Review of antibody Fv variants against an ArsR-type protein

The starting design is an antibody Fv that sits across several helices and adjoining loops of an HTH ArsR-type domain-containing protein from Cyanobacteriota.

Target sequence: MQSISPTIISGFHALSDPLRITILELLREQELCVCELGEALGVTGSKLSFHLKTLKDAGLVRSRQEGRWIYYGLNLAQFVALEQYLSEYRRFSQILPARPCT

Starting design: VH: QVQLVQSGAEVKKPGASVKVSCKGSGYNFNFGAILWVRQAPGQRLEWIGEIYPYRQFTYYNQKFKGRVTLTVDISASTAYMELSSLRSEDTAVYYCARLFVSARTLEVSMVWGQGTLVTVSS VL: DVVMTQSPLSLPVTPGEPASISCRSSQSLLNSDGNNYLNWYLQKPGQSPQLLIYGGSNRASGVPDRFSGSGSGTDFTLKISRVEAEDVGVYYCMQDIGNTETFGQGTKVEIK

Backbone model:
């Protein structure tokens, strides 16, 4: 088995926070700018930027600039990558019995 | 007009629990965090925690670890702060607050409840 | 834990004159996104607190322009260009970097 991909580790790290999960859920249906996310969550843009950077660095969101606005949207390819990683564990395989400790 | 209205003053004995309510009106209660802050007599403001009504998740000050619970009843537009195992040093005015951010105007404002005095005495 | 330290703790002022309050944090409040996670609050006598400044230097809605915030990283300043009688009260700085929030001791501003 090769070394664990950094994007897998950062992906699960980014998902381990309820505010970041909520940001992702708000982005499910459309791209939103920081101000729209701040309005929905009742947080300032500076507090929100911390979490958006964590999500972006983990590959879970992407951003695009349109005029003076920065819009965030889901990066579904990263969600697929995390899902595929987890699915490796549920594939059929034999689990060998433990050997006695001596 | 946007308002946060808190429950009335309470007197409790050490070891008891208190539950303070904070009713919001004039806005969609599903959105926006409710912050909880207290102020003991003559002391600084102290952050207790915050709750997000959407998905109902919380962040707590570690100082209150295991003693504080924040909840919401969205249908009643009301947030609650419950503090257990009360001590005399928990005597304080307890505030709820909510930050408003307008995506349209980019304006930021904050609304505070009127405060709830909780007195812990034997 | 981030410790917030204000100075002075008591500030007698003359109406019409400037005032300045200092806030220092034990850790940098400047995030890699270029934002400072520092806020200023005023609590007037007998009232709930109110937000004055967020993000180091941004005035909240309805806050007069005589209030200004400056500084970055660990050192921040709140200035009142011309103090008015209604500006008396206790001023708090507060950090909100990450998922925790910490207030300074407060600075009591009063008319001398």
């Amino acid at each position: 088995m090769q070394s664990i991909s950094p994007t897998i580790i950062s992906g699960f790290h980014a998902l381990s926070d309820p505010l970041r999960i909520t940001i992702l859920e708000l982005l499910r249906e459309q791209e939103l700018c920081v101000c729209e996310l701040g309005e929905a969550l009742g947080v300032t843009g500076s507090k929100l930027s911390f979490h958006l950077k964590t999500l972006k660095d983990a590959g879970l969101v992407r951003s695009r600039q349109e005029g003076r606005w920065i819009y965030y949207g889901l990066n579904l390819a990263q969600f697929v990558a995390l899902e595929q990683y987890l699915s490796e564990y549920r594939r059929f395989s034999q689990i060998l019995p433990a050997r006695p400790c001596t | 007009q946007v308002q946060l209205v808190q429950s009335g003053a309470e007197v409790k004995k050490p070891g008891a629990s208190v539950k303070v309510s904070c009713k919001g009106s004039g806005y969609n209660f599903n959105f926006g965090a409710i912050l909880w802050v207290r102020q003991a007599p003559g002391q600084r403001l102290e952050w207790i925690g915050e709750i997000y009504p959407y998905r109902q998740f919380t962040y707590y000050n570690q100082k209150f670890k295991g003693r504080v619970t924040l909840t919401v009843d969205i249908s009643a537009s009301t947030a609650y702060m419950e503090l257990s195992s009360l001590r005399s040093e928990d005597t304080a005015v307890y505030y709820c607050a909510r930050l408003f951010v307008s995506a349209r105007t980019l304006e930021v404002s904050m609304v505070w409840g009127q405060g709830t005095l909780v007195t812990v005495s034997s | 834990d981030v410790v917030m330290t204000q100075s002075p703790l008591s500030l007698p002022v003359t109406p019409g004159e400037p005032a300045s309050i200092s806030c220092r944090s034990s850790q940098s409040l400047l995030n890699s996104d270029g934002n400072n996670y520092l806020n200023w609050y005023l609590q007037k006598p007998g009232q709930s607190p109110q937000l004055l400044i967020y993000g180091g230097s941004n005035r909240a809605s309805g806050v007069p322009d005589r209030f200004s915030g400056s500084g970055s990283g660990t050192d921040f300043t709140l200035k009142i260009s011309r103090v008015e009688a209604e500006d008396v009260g206790v001023y708090y700085c507060m950090q909100d970097i990450g998922n925790t929030e910490t207030f300074g001791q407060g600075t009591k501003v009063e008319i001398k």

Numbering is sequential along each chain. Heavy-chain CDR-H2 covers target Asp17 to Leu26, while CDR-H1 and CDR-H3 lie along target Cys35 to Thr44. The light chain mainly faces target Thr44 to His51, and heavy-chain Glu50 and light-chain Glu101 both form salt bridges with target Lys47.

All structures and effects described here are computed predictions, not measurements. Each step is made on, and compared with, the template, meaning the best design so far.

Step 1. Heavy-chain F31Y with light-chain D96E is predicted to improve binding. Light-chain Asp96 has no steady contact, whereas the longer glutamate hydrogen-bonds to target Thr44 and Ser46. Heavy-chain Tyr31 only grazes target Ala40, on which the phenylalanine packs. The added reach is a plausible cause, though neither substitution is tested alone. Both enter the template.

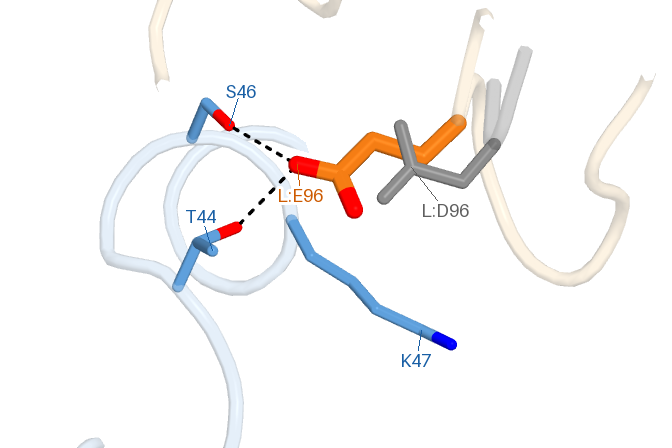
Light-chain D96E beside target Thr44, Ser46 and Lys47, with the old side chain gray, the new one orange and target residues blue. Throughout, dashed lines are the polar contacts of just the one model drawn; the description keeps to bonds found in a majority of the models.

Step 2. With heavy-chain Y31G and L99I, predicted binding is stronger. Heavy-chain position 31 loses a ring that hardly engages target Ala40. Heavy-chain Ile99 keeps leucine's packing on target Gly42 and Thr44 but gives up Val43. These contacts do not explain the gain. Both substitutions are carried forward.

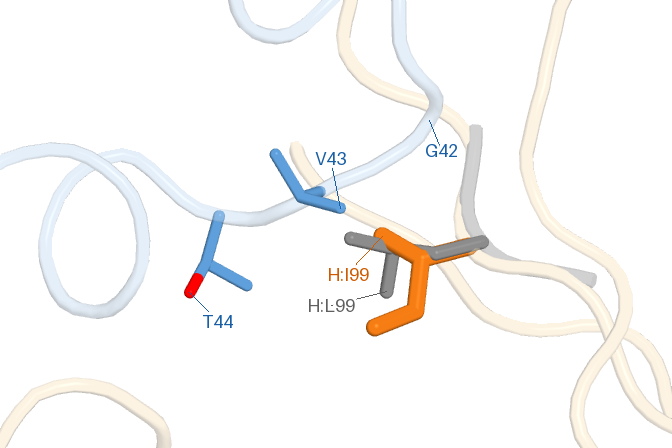
Heavy-chain L99I with target Gly42, Val43 and Thr44.

Step 3. Heavy-chain Y52W and I99L are predicted to weaken binding greatly. In the template, heavy-chain Tyr52 rests on target Leu19 and Val43; the variant cannot be placed reliably. Since leucine is accommodated at heavy-chain position 99 in the starting design, the bulky indole is the likelier problem. The template stays.

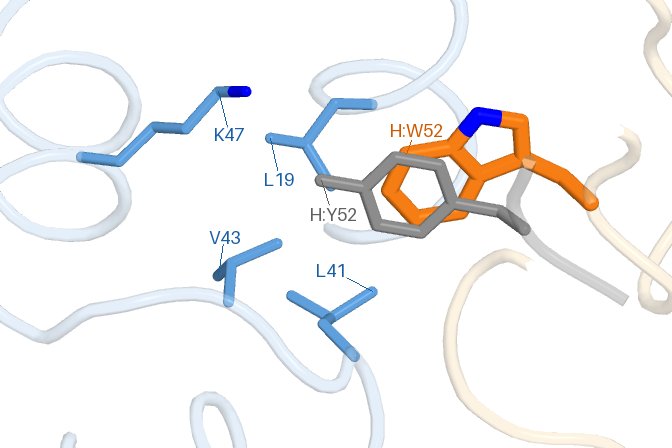
Heavy-chain Y52W with target Leu19, Leu41, Val43 and Lys47.

Step 4. The variant with heavy-chain G32I and Y52Q is predicted to bind far worse. Its pose is too uncertain to assign contacts. Heavy-chain Gly32 lies near target Ala40 to Gly42, where a branched side chain may not fit, and heavy-chain Gln52 offers a polar amide to a hydrophobic patch. Either could be responsible, and neither is kept.

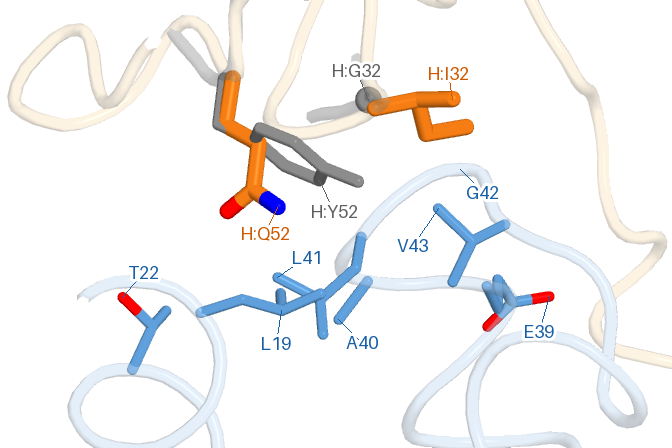
Heavy-chain Y52Q and G32I laid onto the template's pose, near target Leu19, Thr22 and Glu39 to Val43.

Step 5. Light-chain G98L and N99D are predicted to impair binding. Light-chain Asn99 hydrogen-bonds to target Asp17 and His51, but the aspartate holds neither, perhaps because it lacks the amide donor and repels target Asp17. Light-chain Leu98 also loses glycine's faint contact with target Lys47, Phe50 and His51. The pair is dropped.

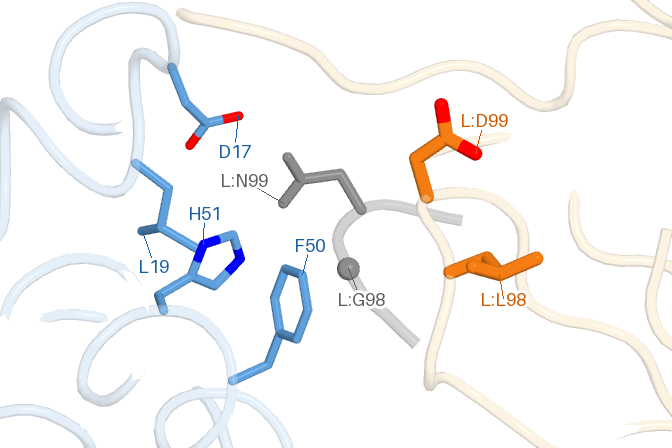
Light-chain N99D and G98L with target Asp17, Leu19, Phe50 and His51.

Step 6. After heavy-chain G31L and Y52F, predicted binding is weaker. Heavy-chain Phe52 still covers target Leu19 and Val43, and heavy-chain Leu31, like glycine, merely brushes target Ala40. Elsewhere, heavy-chain Val101 loses its packing on target Glu39. The missing hydroxyl or the added CDR-H1 bulk may matter, but the contacts do not settle which. The template is unchanged.

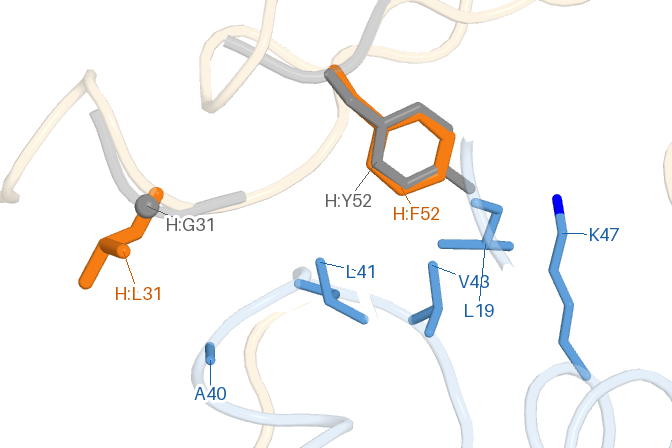
Heavy-chain Y52F and G31L with target Leu19, Ala40 and Val43.

Step 7. Heavy-chain V101P with light-chain E96D leaves predicted binding about the same. Proline extends valine's packing on target Gly38 and Glu39 to Gly42 and Val43, while the shorter light-chain Asp96 loses the hydrogen bonds to target Thr44 and Ser46. A gain and a loss may be cancelling. The variant is not adopted.

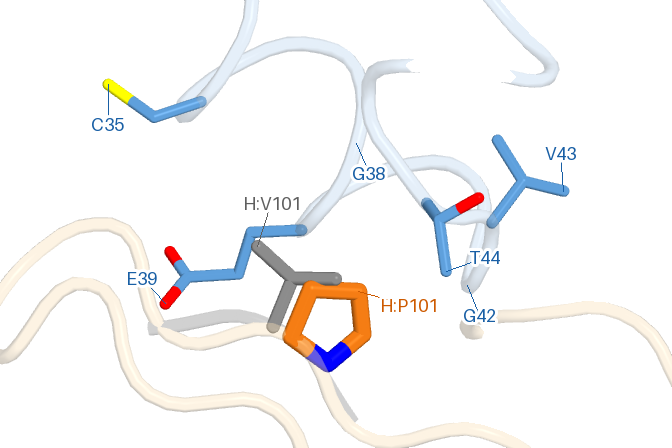
Heavy-chain V101P with target Gly38, Glu39, Gly42 and Val43.

Step 8. Heavy-chain Y52L and light-chain E96D are predicted to impair binding severely. No dependable pose emerges. The same aspartate appears in step 7 without a net loss, albeit with a different partner, which suggests that leucine is a poor replacement for the flat ring against target Leu19 and Val43. Neither substitution is retained.

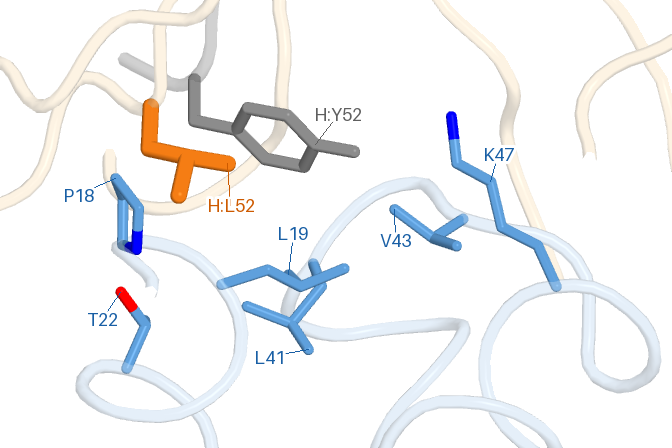
Heavy-chain Y52L with target Leu19, Thr22, Leu41 and Val43.

Step 9. With heavy-chain I99L and light-chain N35K, predicted binding is essentially unchanged. Heavy-chain Leu99 regains target Val43. Light-chain Lys35 skims target Ser46 and Ser49, remaining about as peripheral as the asparagine. Both positions appear to have some latitude, and the template stands.

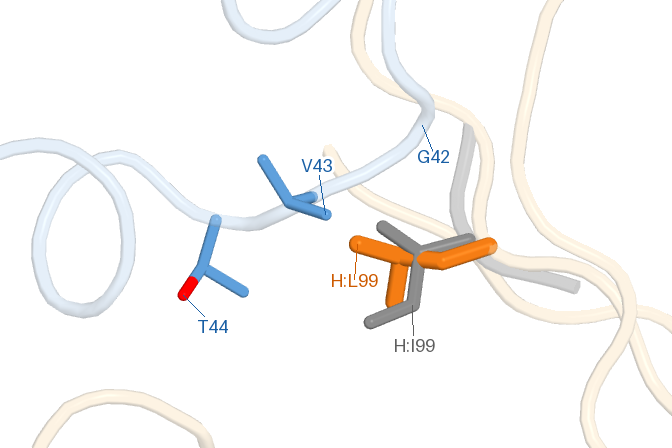
Heavy-chain I99L with target Gly42, Val43 and Thr44.

Step 10. Heavy-chain Y52R with light-chain E101R is predicted to bind much worse. The complex is not modelled with confidence, so only the old contacts offer clues. One arginine brings charge to the hydrophobic site at target Leu19 and Val43; the other replaces a salt bridge to target Lys47 with probable repulsion. Both are set aside.

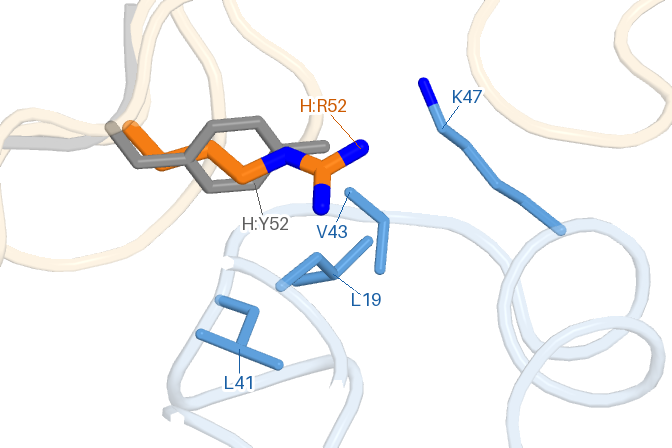
Heavy-chain Y52R laid onto the template's pose, near target Leu19, Leu41, Val43 and Lys47.

Step 11. Heavy-chain A33E and light-chain Y37R make predicted binding far weaker. Heavy-chain Glu33 keeps the backbone hydrogen bond to target Leu41, adding packing on Val43 and a salt bridge to Lys47. However, light-chain Arg37 retains target Phe50 without tyrosine's packing on Ser46, light-chain Glu96 loses target Thr44, and light-chain Ile97 leaves target Phe50. Disturbing the light-chain side, or crowding another acid around target Lys47, may outweigh the new bridge. The template stays.

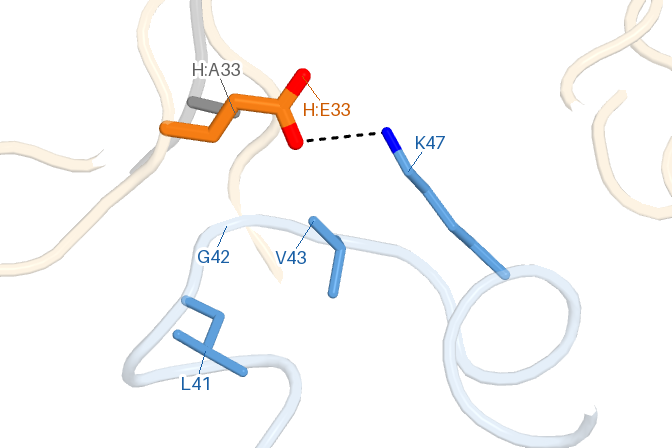
Heavy-chain A33E with target Leu41, Gly42, Val43 and Lys47.

Step 12. Heavy-chain R55A and light-chain D33P are predicted to weaken binding. Alanine gives up arginine's salt bridge to target Glu25 and most of its contact with target Thr22. Proline loses only a marginal contact with target Ser49, so the arginine seems the larger loss, although proline could also strain CDR-L1. Neither is carried forward.

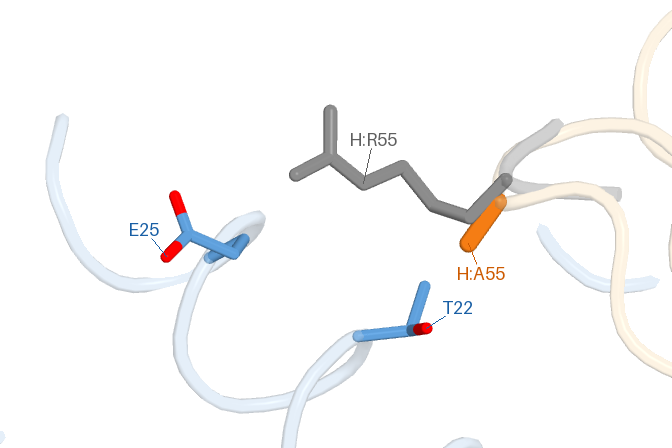
Heavy-chain R55A with target Thr22 and Glu25.

Step 13. With heavy-chain R55N and F57W, the design is predicted to bind far worse. Heavy-chain Asn55 trades the salt bridge for hydrogen bonds to target Thr22 and Glu25. Heavy-chain Trp57 meets target Pro18 and Ile21, whereas phenylalanine covers Pro18, Leu19 and Thr22. The pose shifts, possibly to accommodate the larger ring, and light-chain Glu96 loses its hydrogen bonds to the target. The variant is dropped.

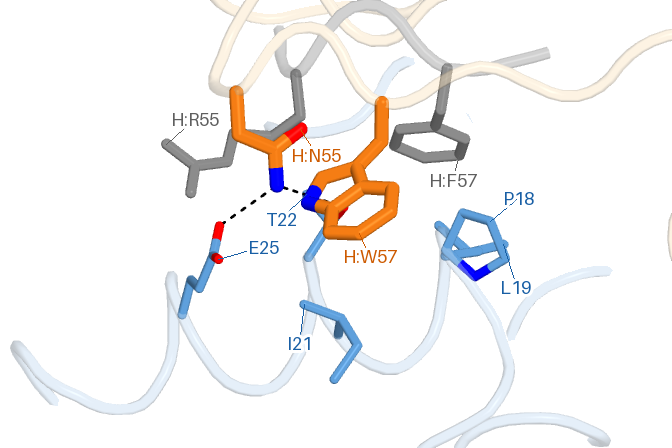
Heavy-chain F57W and R55N with target Pro18, Leu19, Ile21, Thr22 and Glu25.

Step 14. Heavy-chain I99L and L106N have little effect on predicted binding. Heavy-chain Leu99 again adds target Val43, and heavy-chain Asn106 keeps target Cys35 while losing Trp69. That tryptophan contact therefore looks dispensable. The template is retained.

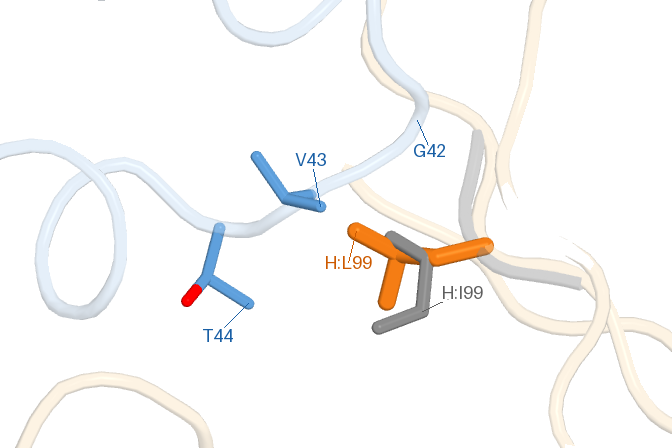
Heavy-chain I99L beside target Gly42, Val43 and Thr44.

Step 15. Heavy-chain V101P with light-chain Y37F is predicted to strengthen binding. Proline again adds packing on target Gly42 and Val43, this time with light-chain Glu96 in place. Light-chain Phe37 rests on target Ser46 and Phe50 as tyrosine does, so the hydroxyl seems unnecessary. The result fits the cancellation proposed in step 7, though either substitution may contribute. Both are kept.

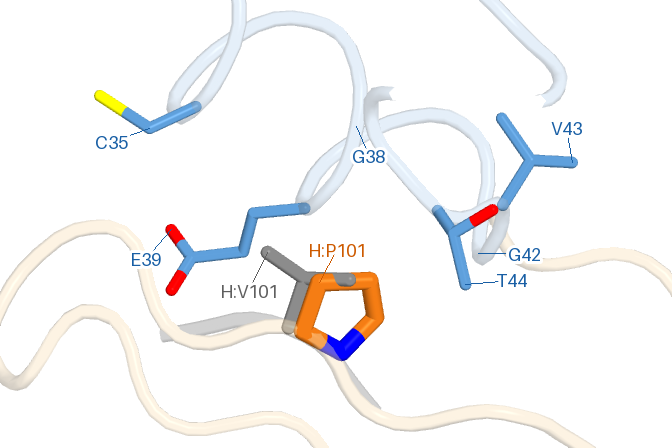
Heavy-chain V101P beside target Cys35, Gly38, Glu39 and Gly42 to Thr44.

The step 15 design is the best overall and is predicted to bind far better than the start, with a confidently modelled interface. It carries heavy-chain F31G, L99I and V101P, and light-chain Y37F and D96E.

Final design: VH: QVQLVQSGAEVKKPGASVKVSCKGSGYNFNGGAILWVRQAPGQRLEWIGEIYPYRQFTYYNQKFKGRVTLTVDISASTAYMELSSLRSEDTAVYYCARIFPSARTLEVSMVWGQGTLVTVSS VL: DVVMTQSPLSLPVTPGEPASISCRSSQSLLNSDGNNFLNWYLQKPGQSPQLLIYGGSNRASGVPDRFSGSGSGTDFTLKISRVEAEDVGVYYCMQEIGNTETFGQGTKVEIK

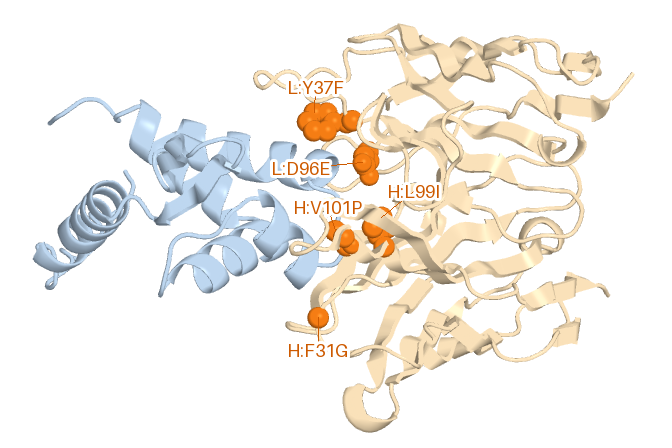
The whole final complex, with the target pale blue, the binder pale orange and side chains that differ from the start as orange spheres.

On the heavy-chain side, the predictions favor aromatic residues around target Pro18, Leu19 and Val43: heavy-chain Tyr52, Phe57 and the unvaried Tyr59. Every variant replacing heavy-chain Tyr52 is predicted to bind worse, the phenylalanine variant least so, although each carries a second substitution. They also favor heavy-chain Arg55 opposite target Glu25, compact heavy-chain Pro101 against target Gly38 to Val43, and small residues at heavy-chain positions 31 to 33.

On the light-chain side, they favor Glu96, long enough to reach target Ser46, the neutral amide of Asn99 at target Asp17 and His51, and an aromatic ring at position 37 against target Phe50. The best models keep heavy-chain Glu50 and light-chain Glu101 paired with target Lys47. The predictions argue against tryptophan at heavy-chain 52 or 57, non-aromatic residues at heavy-chain 52, arginine at light-chain 37 or 101, and an acid facing target Asp17.